The target is a bacterial MORN repeat variant: MLEKKEYANGQKVYELEDNVLTYFYEDATVKAKGPFVEDKMEGEWVFYRKTGDLWQVGHFKDNQKHGRWLRYSRDGEVEYDEHFENGKLLKKK

The starting nanobody, numbered sequentially along its chain: QLQLVESGGGLVQAGGSMRLSCAASRNIGGDDVGWHRQAPGKQRELVAKIFYLSTYYADSVKGRFTISRDNTKNTVYLQMNSLKVEDTAVYYCAAYDYDTDQTYWGQGTQVTVSS

Folding the sequences together gives this model.
């Protein structure tokens, strides 16, 4: 279930529109965005730094991390490339 | 830069309940926040983690502990029910900050469960 909708300063924490859930920083810039279906985070989610650059792209299934999760440096290079299944990080050998 | 302060620890009898709080010095939104614990002579272990609406629990605490957050208060909670003596540890809050690419830790709060 979603938590309180506003920060202490009155800014939206999130907005749900047409099965897309968008989270905001306190200054209303987009922090994270992705599908929200039947009260669950689903599919591909995109995460941004406060400066607006791409930080992370990942997937959820039933609110759990699932599939590939990528994190980008400020230069746009991949710094983290991991896979999850049902919320658990899959081991690398 | 990011400061975390844990509170709510103390002494409790087995079977009892306790709620820990982790107050952040600034807004942490949906950021990765976790509770870790370290018992004497043991390595620090992840107990519970929250990332947006995604939660994770160690097998040893599933069904007994609940992590939650209140973004309006910059606070993450750990509700601990049905406490056991083996839950005795120092509990640490940790948060990952996207802007600094660093994990920040609190000073810890002691939880002691007596039989």
């Amino acid at each position: 279930m979603l938590e309180k909708k506003e920060y202490a300063n009155g800014q939206k924490v999130y907005e749900l529109e047409d099965n897309v859930l968008t989270y905001f920083y306190e200054d209303a810039t987009v922090k994270a965005k992705g599908p929200f279906v039947e009260d669950k985070m689903e599919g591909e989610w995109v995460f941004y730094r406060k400066t607006g650059d791409l930080w992370q792209v990942g997937h959820f299934k039933d609110n759990q991390k699932h599939g590939r999760w990528l994190r980008y440096s400020r230069d746009g290079e991949v710094e983290y490339d991991e896979h999850f299944e049902n919320g658990k990080l899959l081991k690398k050998k | 830069q990011l400061q975390l302060v844990e509170s709510g620890g103390g002494l409790v009898q087995a079977g009892g309940s306790m709620r820990l709080s982790c107050a952040a010095s600034r807004n942490i939104g949906g950021d990765d926040v976790g509770w870790h614990r370290q018992a004497p002579g043991k390595q620090r272990e992840l107990v519970a983690k929250i990332f947006y609406l995604s939660t994770y629990y160690a097998d040893s605490v599933k069904g007994r502990f609940t992590i939650s957050r209140d973004n309006t208060k910059n606070t993450v909670y750990l509700q601990m029910n049905s406490l056991k003596v083996e839950d005795t540890a120092v509990y640490y809050c940790a948060a990952y900050d996207y802007d600094t690419d660093q994990t920040y830790w609190g000073q810890g709060t002691q939880v002691t469960v007596s039989s």

None of these binders was made or assayed, so all structures and binding effects are predictions.

## Y52R

Y52R, in CDR2, caused a large predicted loss of affinity. The binder's Tyr52 had nestled among Tyr23, Ala32, Met41 and Phe47 of the target, whereas the mutant could not be placed reliably. This largely nonpolar patch probably suited an aromatic ring much better than a charged side chain. The starting design remained the current lead.

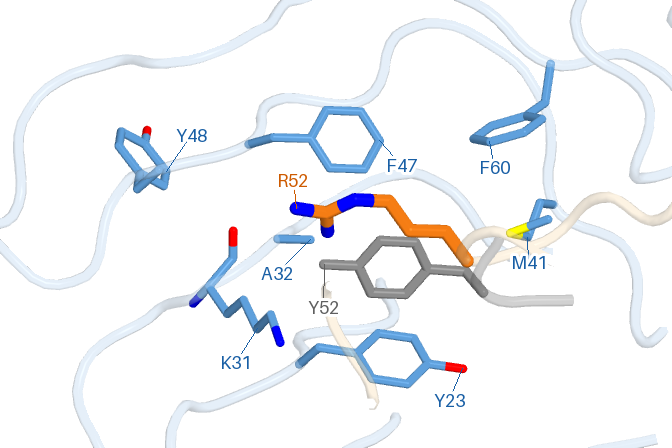
Y52R overlaid on the earlier pose near target Tyr23, Met41 and Phe47, with the old side chain gray, the new one orange and target residues blue. In every panel, a dashed line is a polar contact in that particular model; only those that persist from model to model count as bonds in the text.

## G29E/F51N

Predicted affinity fell sharply with G29E/F51N, and no dependable binding geometry emerged. Gly29 in CDR1 had only grazed target Lys31, but Phe51 in CDR2 had lain against the target's Phe47, Phe60, Lys65 and Trp69. Replacing that ring with a small polar amide was the likelier cause, although the substitutions were not tried separately.

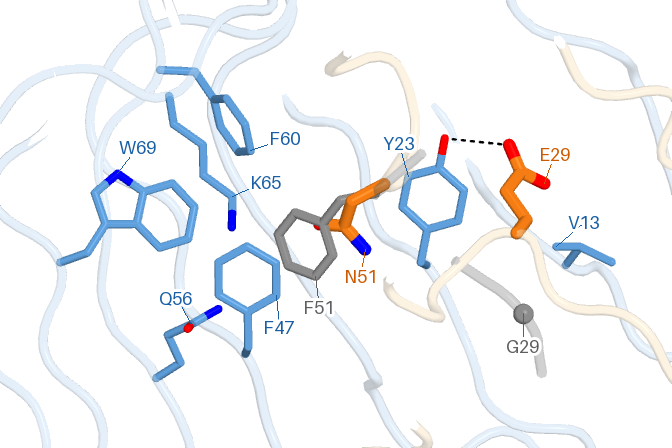
F51N and G29E, with target residues including Tyr23, Phe47, Phe60 and Trp69.

## D31L/D99K

The D31L/D99K mutant was far inferior by the score, and its position on the target was uncertain. Asp31 in CDR1 had lacked a consistent partner, while Asp99 in CDR3 had formed a salt bridge with target Arg74. Lysine could have turned that attraction into repulsion, but the leucine may also have contributed.

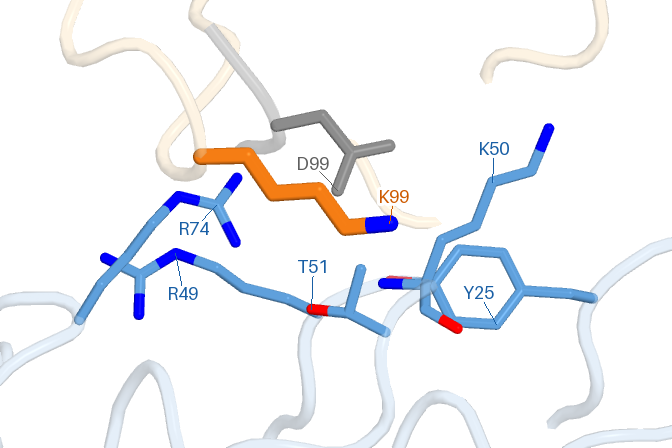
D99K overlaid on the earlier pose, near target Arg49, Lys50 and Arg74.

## F51W/L53T

F51W/L53T was predicted to destabilize the complex. In CDR2, Trp51 touched the same four target residues as phenylalanine had. Leu53 had contacted target Leu2, Phe36 and Met41; threonine kept only Phe36 and added hydrogen bonds to Asn63. Framework contacts also shifted, including a new salt bridge from binder Arg69 to target Glu3. Either the bulkier ring or the reduced nonpolar contact could have been responsible.

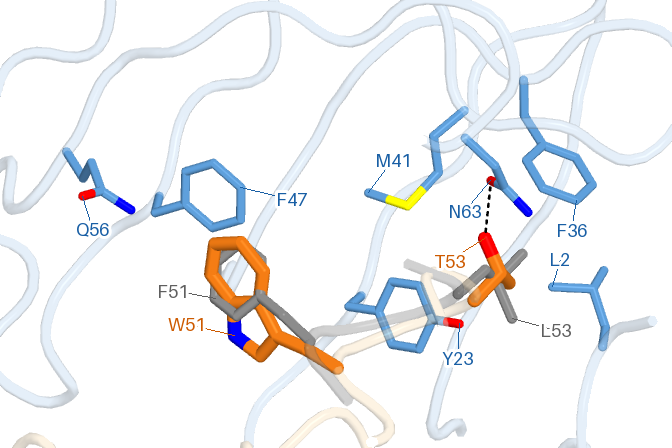
F51W and L53T, with target residues including Phe36, Met41, Phe47 and Asn63.

## L53S

L53S left predicted affinity about the same and was not kept. Serine gave up the target's Leu2 and Phe36, stayed against Met41, and hydrogen-bonded to both the side chain and backbone of Asn63. The neighboring binder Ser54 gained a hydrogen bond to target Gln64. The new polar contacts apparently offset the lost hydrophobic ones.

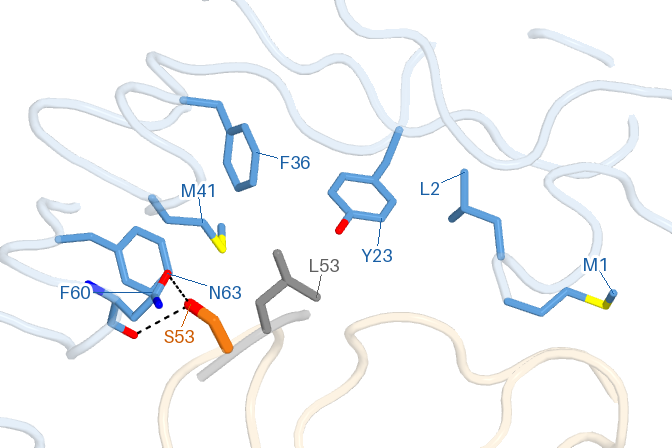
L53S beside target Leu2, Phe36, Met41 and Asn63.

## G30D/Y98R

G30D/Y98R produced a predicted gain and became the current lead. In CDR1, Gly30 had only brushed target Lys31, whereas Asp30 rested against Tyr23. In CDR3, Tyr98 had touched only target Trp55. Arg98 kept that contact, reached Lys31 and Arg49, and hydrogen-bonded to the backbones of Lys31 and Tyr48, while its own backbone bonded to Arg49. This richer network may have outweighed the like charge of nearby Lys31, though the gain belonged to the pair.

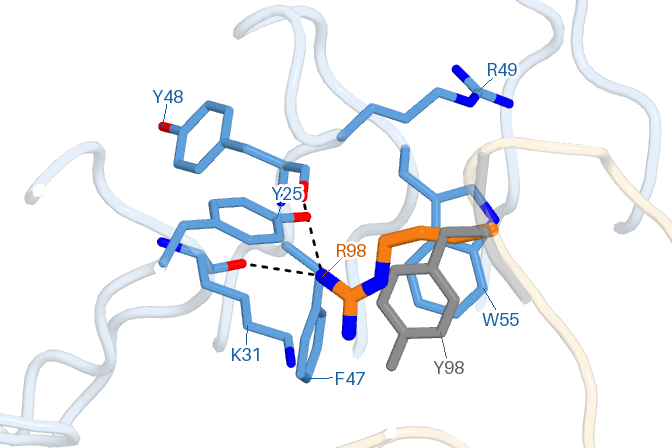
Y98R among target Lys31, Tyr48, Arg49 and Trp55.

## R98F

With R98F, predicted affinity was lower than that of the new lead. Phenylalanine lay against target Tyr25, Arg49 and Trp55 but made none of arginine's hydrogen bonds. Binder Asp99 also lost its bond to the target's Lys50 backbone, and binder Asp101 its salt bridge to Arg49. Nonpolar contact seemed a poor replacement for the polar anchoring of CDR3.

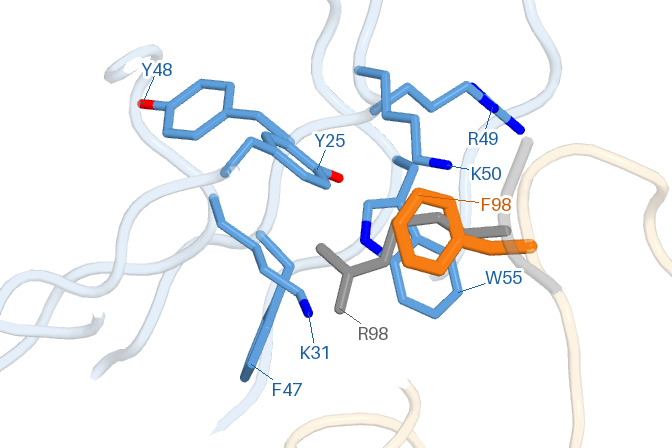
R98F beside target Tyr25, Arg49 and Trp55.

## T55S

T55S made no appreciable difference to predicted affinity, so threonine stayed. In the current lead this CDR2 residue only skimmed target Gln64, and serine did likewise. The methyl group that distinguishes them evidently contributed little.

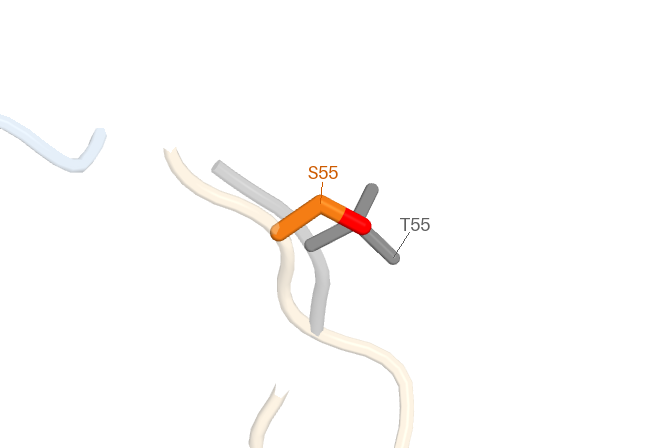
T55S, with no target residue close enough to be drawn.

## R98D

Despite reversing a charge, R98D was level with the current lead by the score and did not replace it. Aspartate lost arginine's bonds to the target backbone but still touched Trp55, and its own backbone bonded to target Arg49 and Arg74. Binder Asp101 gained a salt bridge to Arg74, while binder Asp31 lost one to Lys31. A positive charge at position 98 thus appeared dispensable.

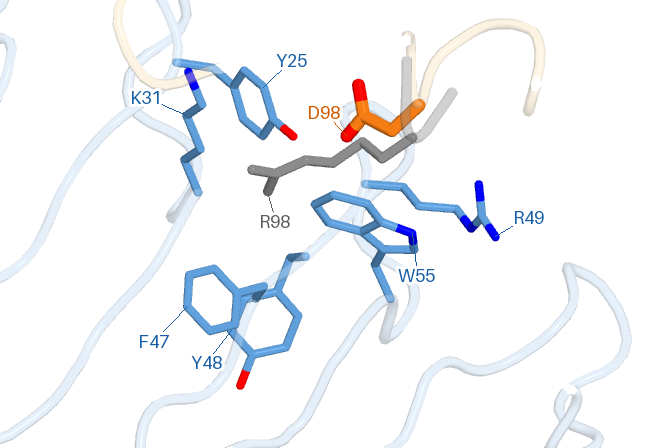
R98D near target Lys31, Arg49 and Trp55.

## L53Y/R98Y

A large predicted loss followed L53Y/R98Y. The binder's Tyr53 retained leucine's three partners, but Tyr98 touched only target Trp55. CDR3 lost the same Asp99 and Asp101 interactions as with phenylalanine, along with the contact between its Tyr96 and target Trp55. A ring at position 98 again seemed to loosen the loop, although extra bulk at 53 may have added to the cost.

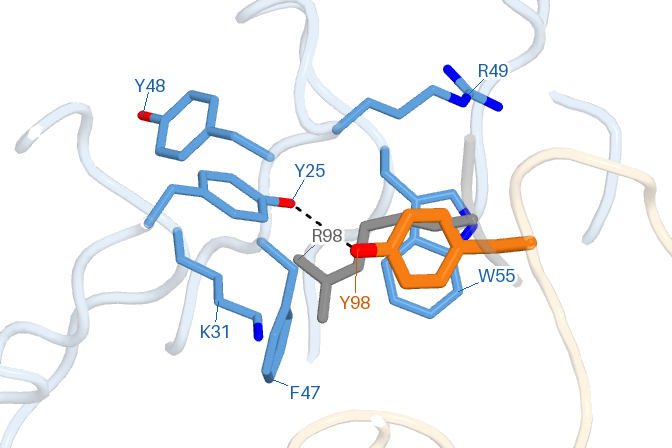
R98Y near target Lys31, Arg49 and Trp55.

## S54V

Predicted affinity fell with S54V. Ser54 in CDR2 had touched target Phe60 and hydrogen-bonded to the backbone of Asn63. Valine contacted Phe60, Asn63 and Gln64 but had no hydroxyl for that bond, which plausibly explained the decline. The salt bridge from binder Asp101 to target Arg49 also disappeared.

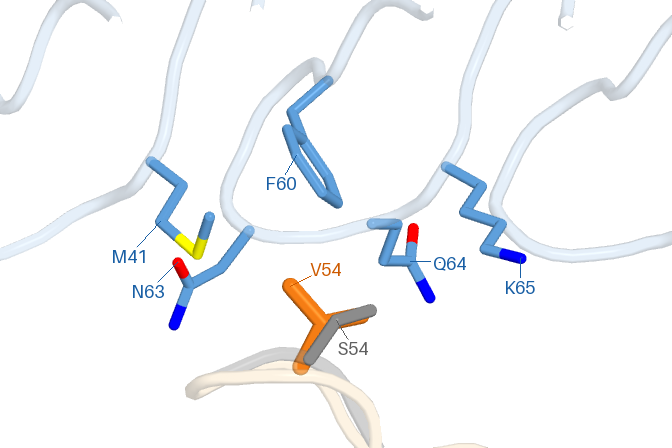
S54V beside target Phe60, Asn63 and Gln64.

## F51Q/R98A

F51Q/R98A was predicted to destabilize the complex severely. Phe51 had been surrounded by target Phe47, Trp55, Phe60, Lys65 and Trp69, whereas glutamine offered only a hydrogen bond to Lys65. Binder Ala98 lost arginine's reach but kept the Trp55 contact and the backbone bond to Arg49. As with G29E/F51N, suspicion fell on the missing ring, without a single substitution to confirm it.

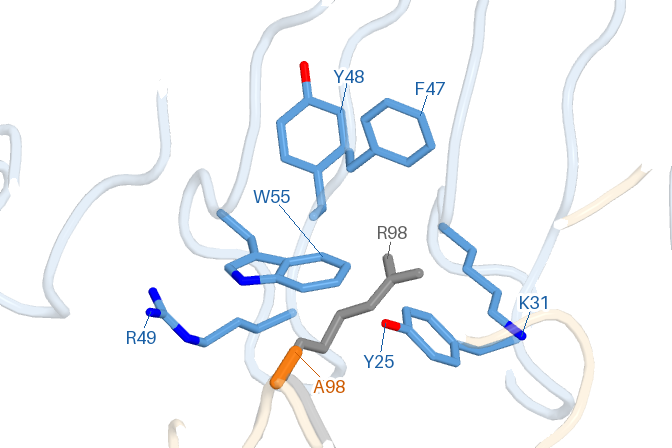
R98A near target Tyr48, Arg49 and Trp55.

## R98E

Predicted affinity held steady with R98E, and arginine was retained. Glutamate hydrogen-bonded to target Tyr25 and, like aspartate, touched Trp55 and used its backbone to engage Arg49 and Arg74. Salt bridges rearranged nearby, with binder Asp30 replacing Asp31 as the partner of target Lys31. This basic stretch of the target seemed to accept several polar arrangements.

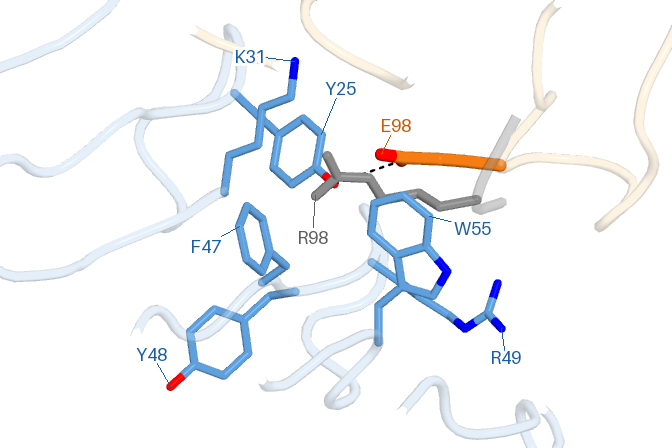
R98E beside target Tyr25, Arg49 and Trp55.

## D32E

Predicted affinity rose with D32E, and this CDR1 mutant became the current lead. Both aspartate and glutamate formed a salt bridge with target Arg71. Elsewhere, target Arg74 switched partners from binder Asp99 to Asp101. The extra methylene may have allowed a more comfortable geometry, but the contacts alone did not explain the gain.

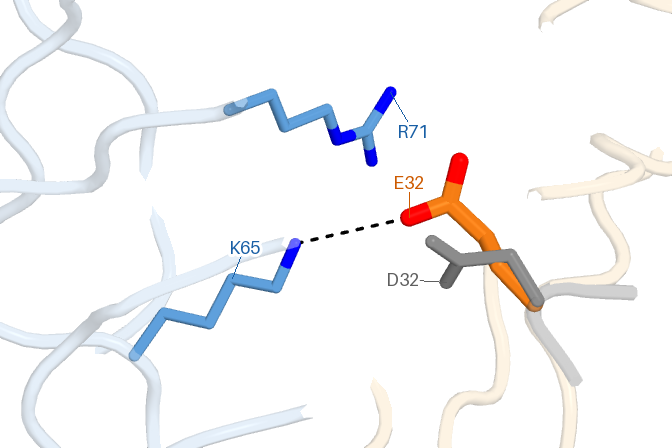
D32E with target Lys65 and Arg71.

## S54N

S54N was neutral by the score and was not adopted. Asparagine preserved both the contact with target Phe60 and the hydrogen bond to the Asn63 backbone. Set beside valine, this suggested that hydrogen bonding mattered more here than exact size.

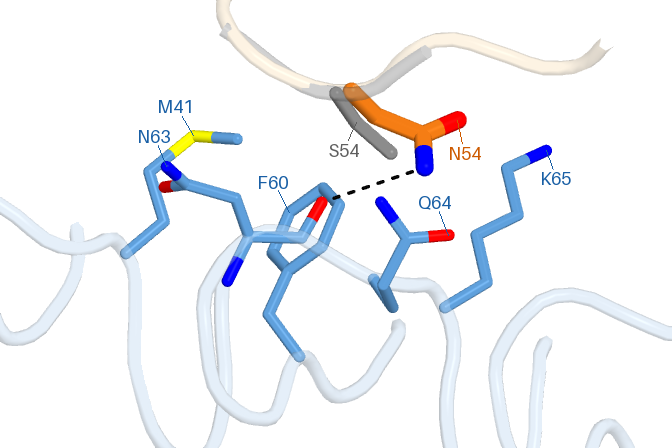
S54N beside target Phe60, Asn63 and Gln64.

## R98K

R98K brought neither a predicted gain nor a loss, leaving the current lead in place. Lysine dropped the bonds to the target's Lys31 and Tyr48 backbones but stayed against Arg49 and Trp55. Its backbone still bonded to Arg49, a feature shared with arginine, aspartate and glutamate and missing with both aromatic residues.

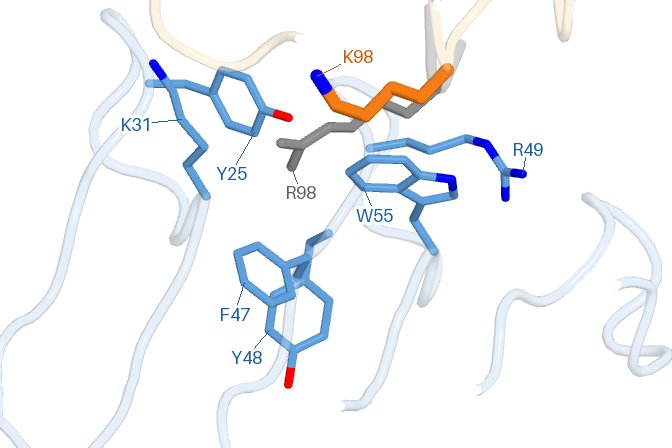
R98K near target Lys31, Tyr48, Arg49 and Trp55.

## T100R

Predicted affinity was essentially unchanged by T100R, which was set aside. Thr100 in CDR3 had only fringe contact with target Arg74, and arginine found no lasting partner. Binder Asp101 lost its salt bridge to Arg74 at no evident cost.

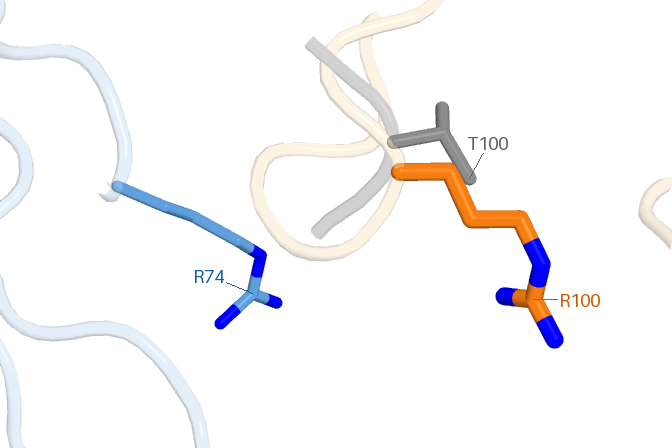
T100R with target Arg74.

## S54N/T100Y

S54N/T100Y roughly matched the current lead by the score and was not carried forward. Binder Asn54 kept serine's interactions and also touched target Lys65, to which the like-charged binder Lys49 now lay close. Tyr100 hardly reached target Arg74, again suggesting that position 100 was peripheral.

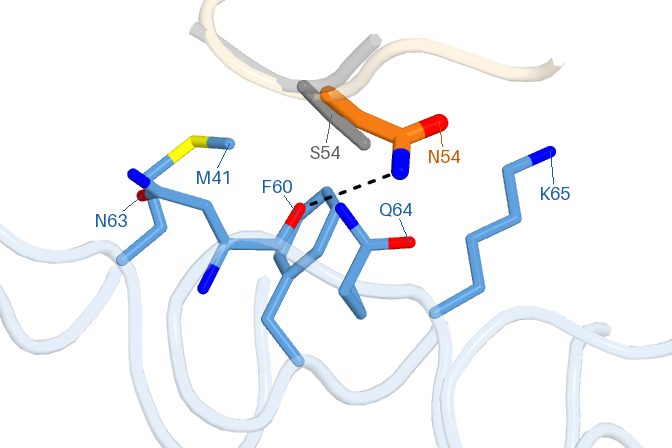
S54N with target Phe60, Asn63 and Lys65.

## L53S on G30D/D32E/Y98R

When L53S was made in the current lead, predicted affinity was higher, and the substitution was kept. Leucine had touched target Phe36 and Met41; serine contacted Met1, Met41 and Asn63 and again hydrogen-bonded to the side chain and backbone of Asn63. Binder Ser54 switched to a backbone-to-backbone bond with Asn63. In CDR1, Asp30 gained a hydrogen bond to target Tyr23, and Asn27 met target Tyr7.

The same substitution had been neutral in the starting design. Here leucine already lacked its contact with target Leu2, so there may have been less to lose, and the altered CDR1 may have offered more to gain.

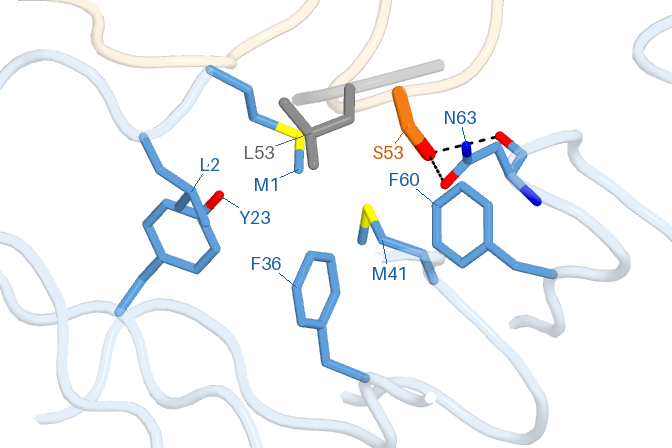
L53S among target Met1, Phe36, Met41 and Asn63.

## What the predictions favor

The best design overall carried G30D/D32E/L53S/Y98R and had far higher predicted affinity than the start, with a confidently modelled interface: QLQLVESGGGLVQAGGSMRLSCAASRNIGDDEVGWHRQAPGKQRELVAKIFYSSTYYADSVKGRFTISRDNTKNTVYLQMNSLKVEDTAVYYCAAYDRDTDQTYWGQGTQVTVSS

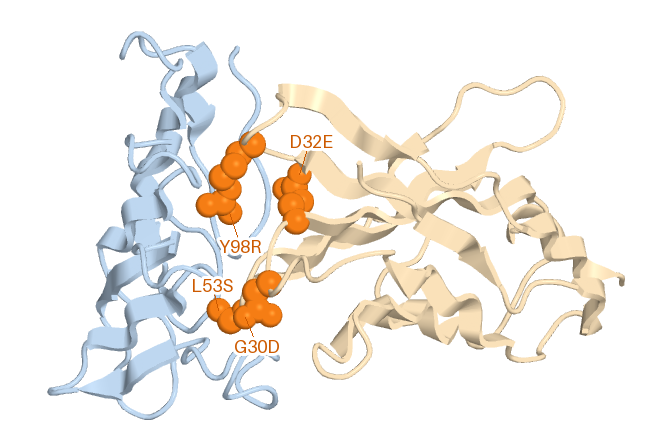
The whole final complex, with the target pale blue, the binder pale orange and side chains that differ from the start as orange spheres.

The predictions favor an aromatic core in CDR2, with Phe51 against the target's Phe47, Phe60 and Trp69, and Tyr52 against its Tyr23, Ala32, Met41 and Phe47. Beside that core, they favor small hydrogen-bonding residues facing target Asn63: serine at 53, whose advantage depended on the background, and serine or asparagine at 54.

In CDR1, glutamate is preferred to aspartate at 32, opposite target Arg71, while Asp30 is supported only as part of its pair with Arg98. In CDR3, position 98 accepts either charge, apparently so long as it touches target Trp55 and keeps its backbone bond to Arg49. Binder positions 55 and 100 were indifferent to the substitutions tried.

The clearest things to avoid are arginine at 52, valine at 54 and phenylalanine at 98. On the evidence of double mutants, the predictions also argue against tyrosine at 98, a charge reversal at Asp99 and a polar amide in place of Phe51.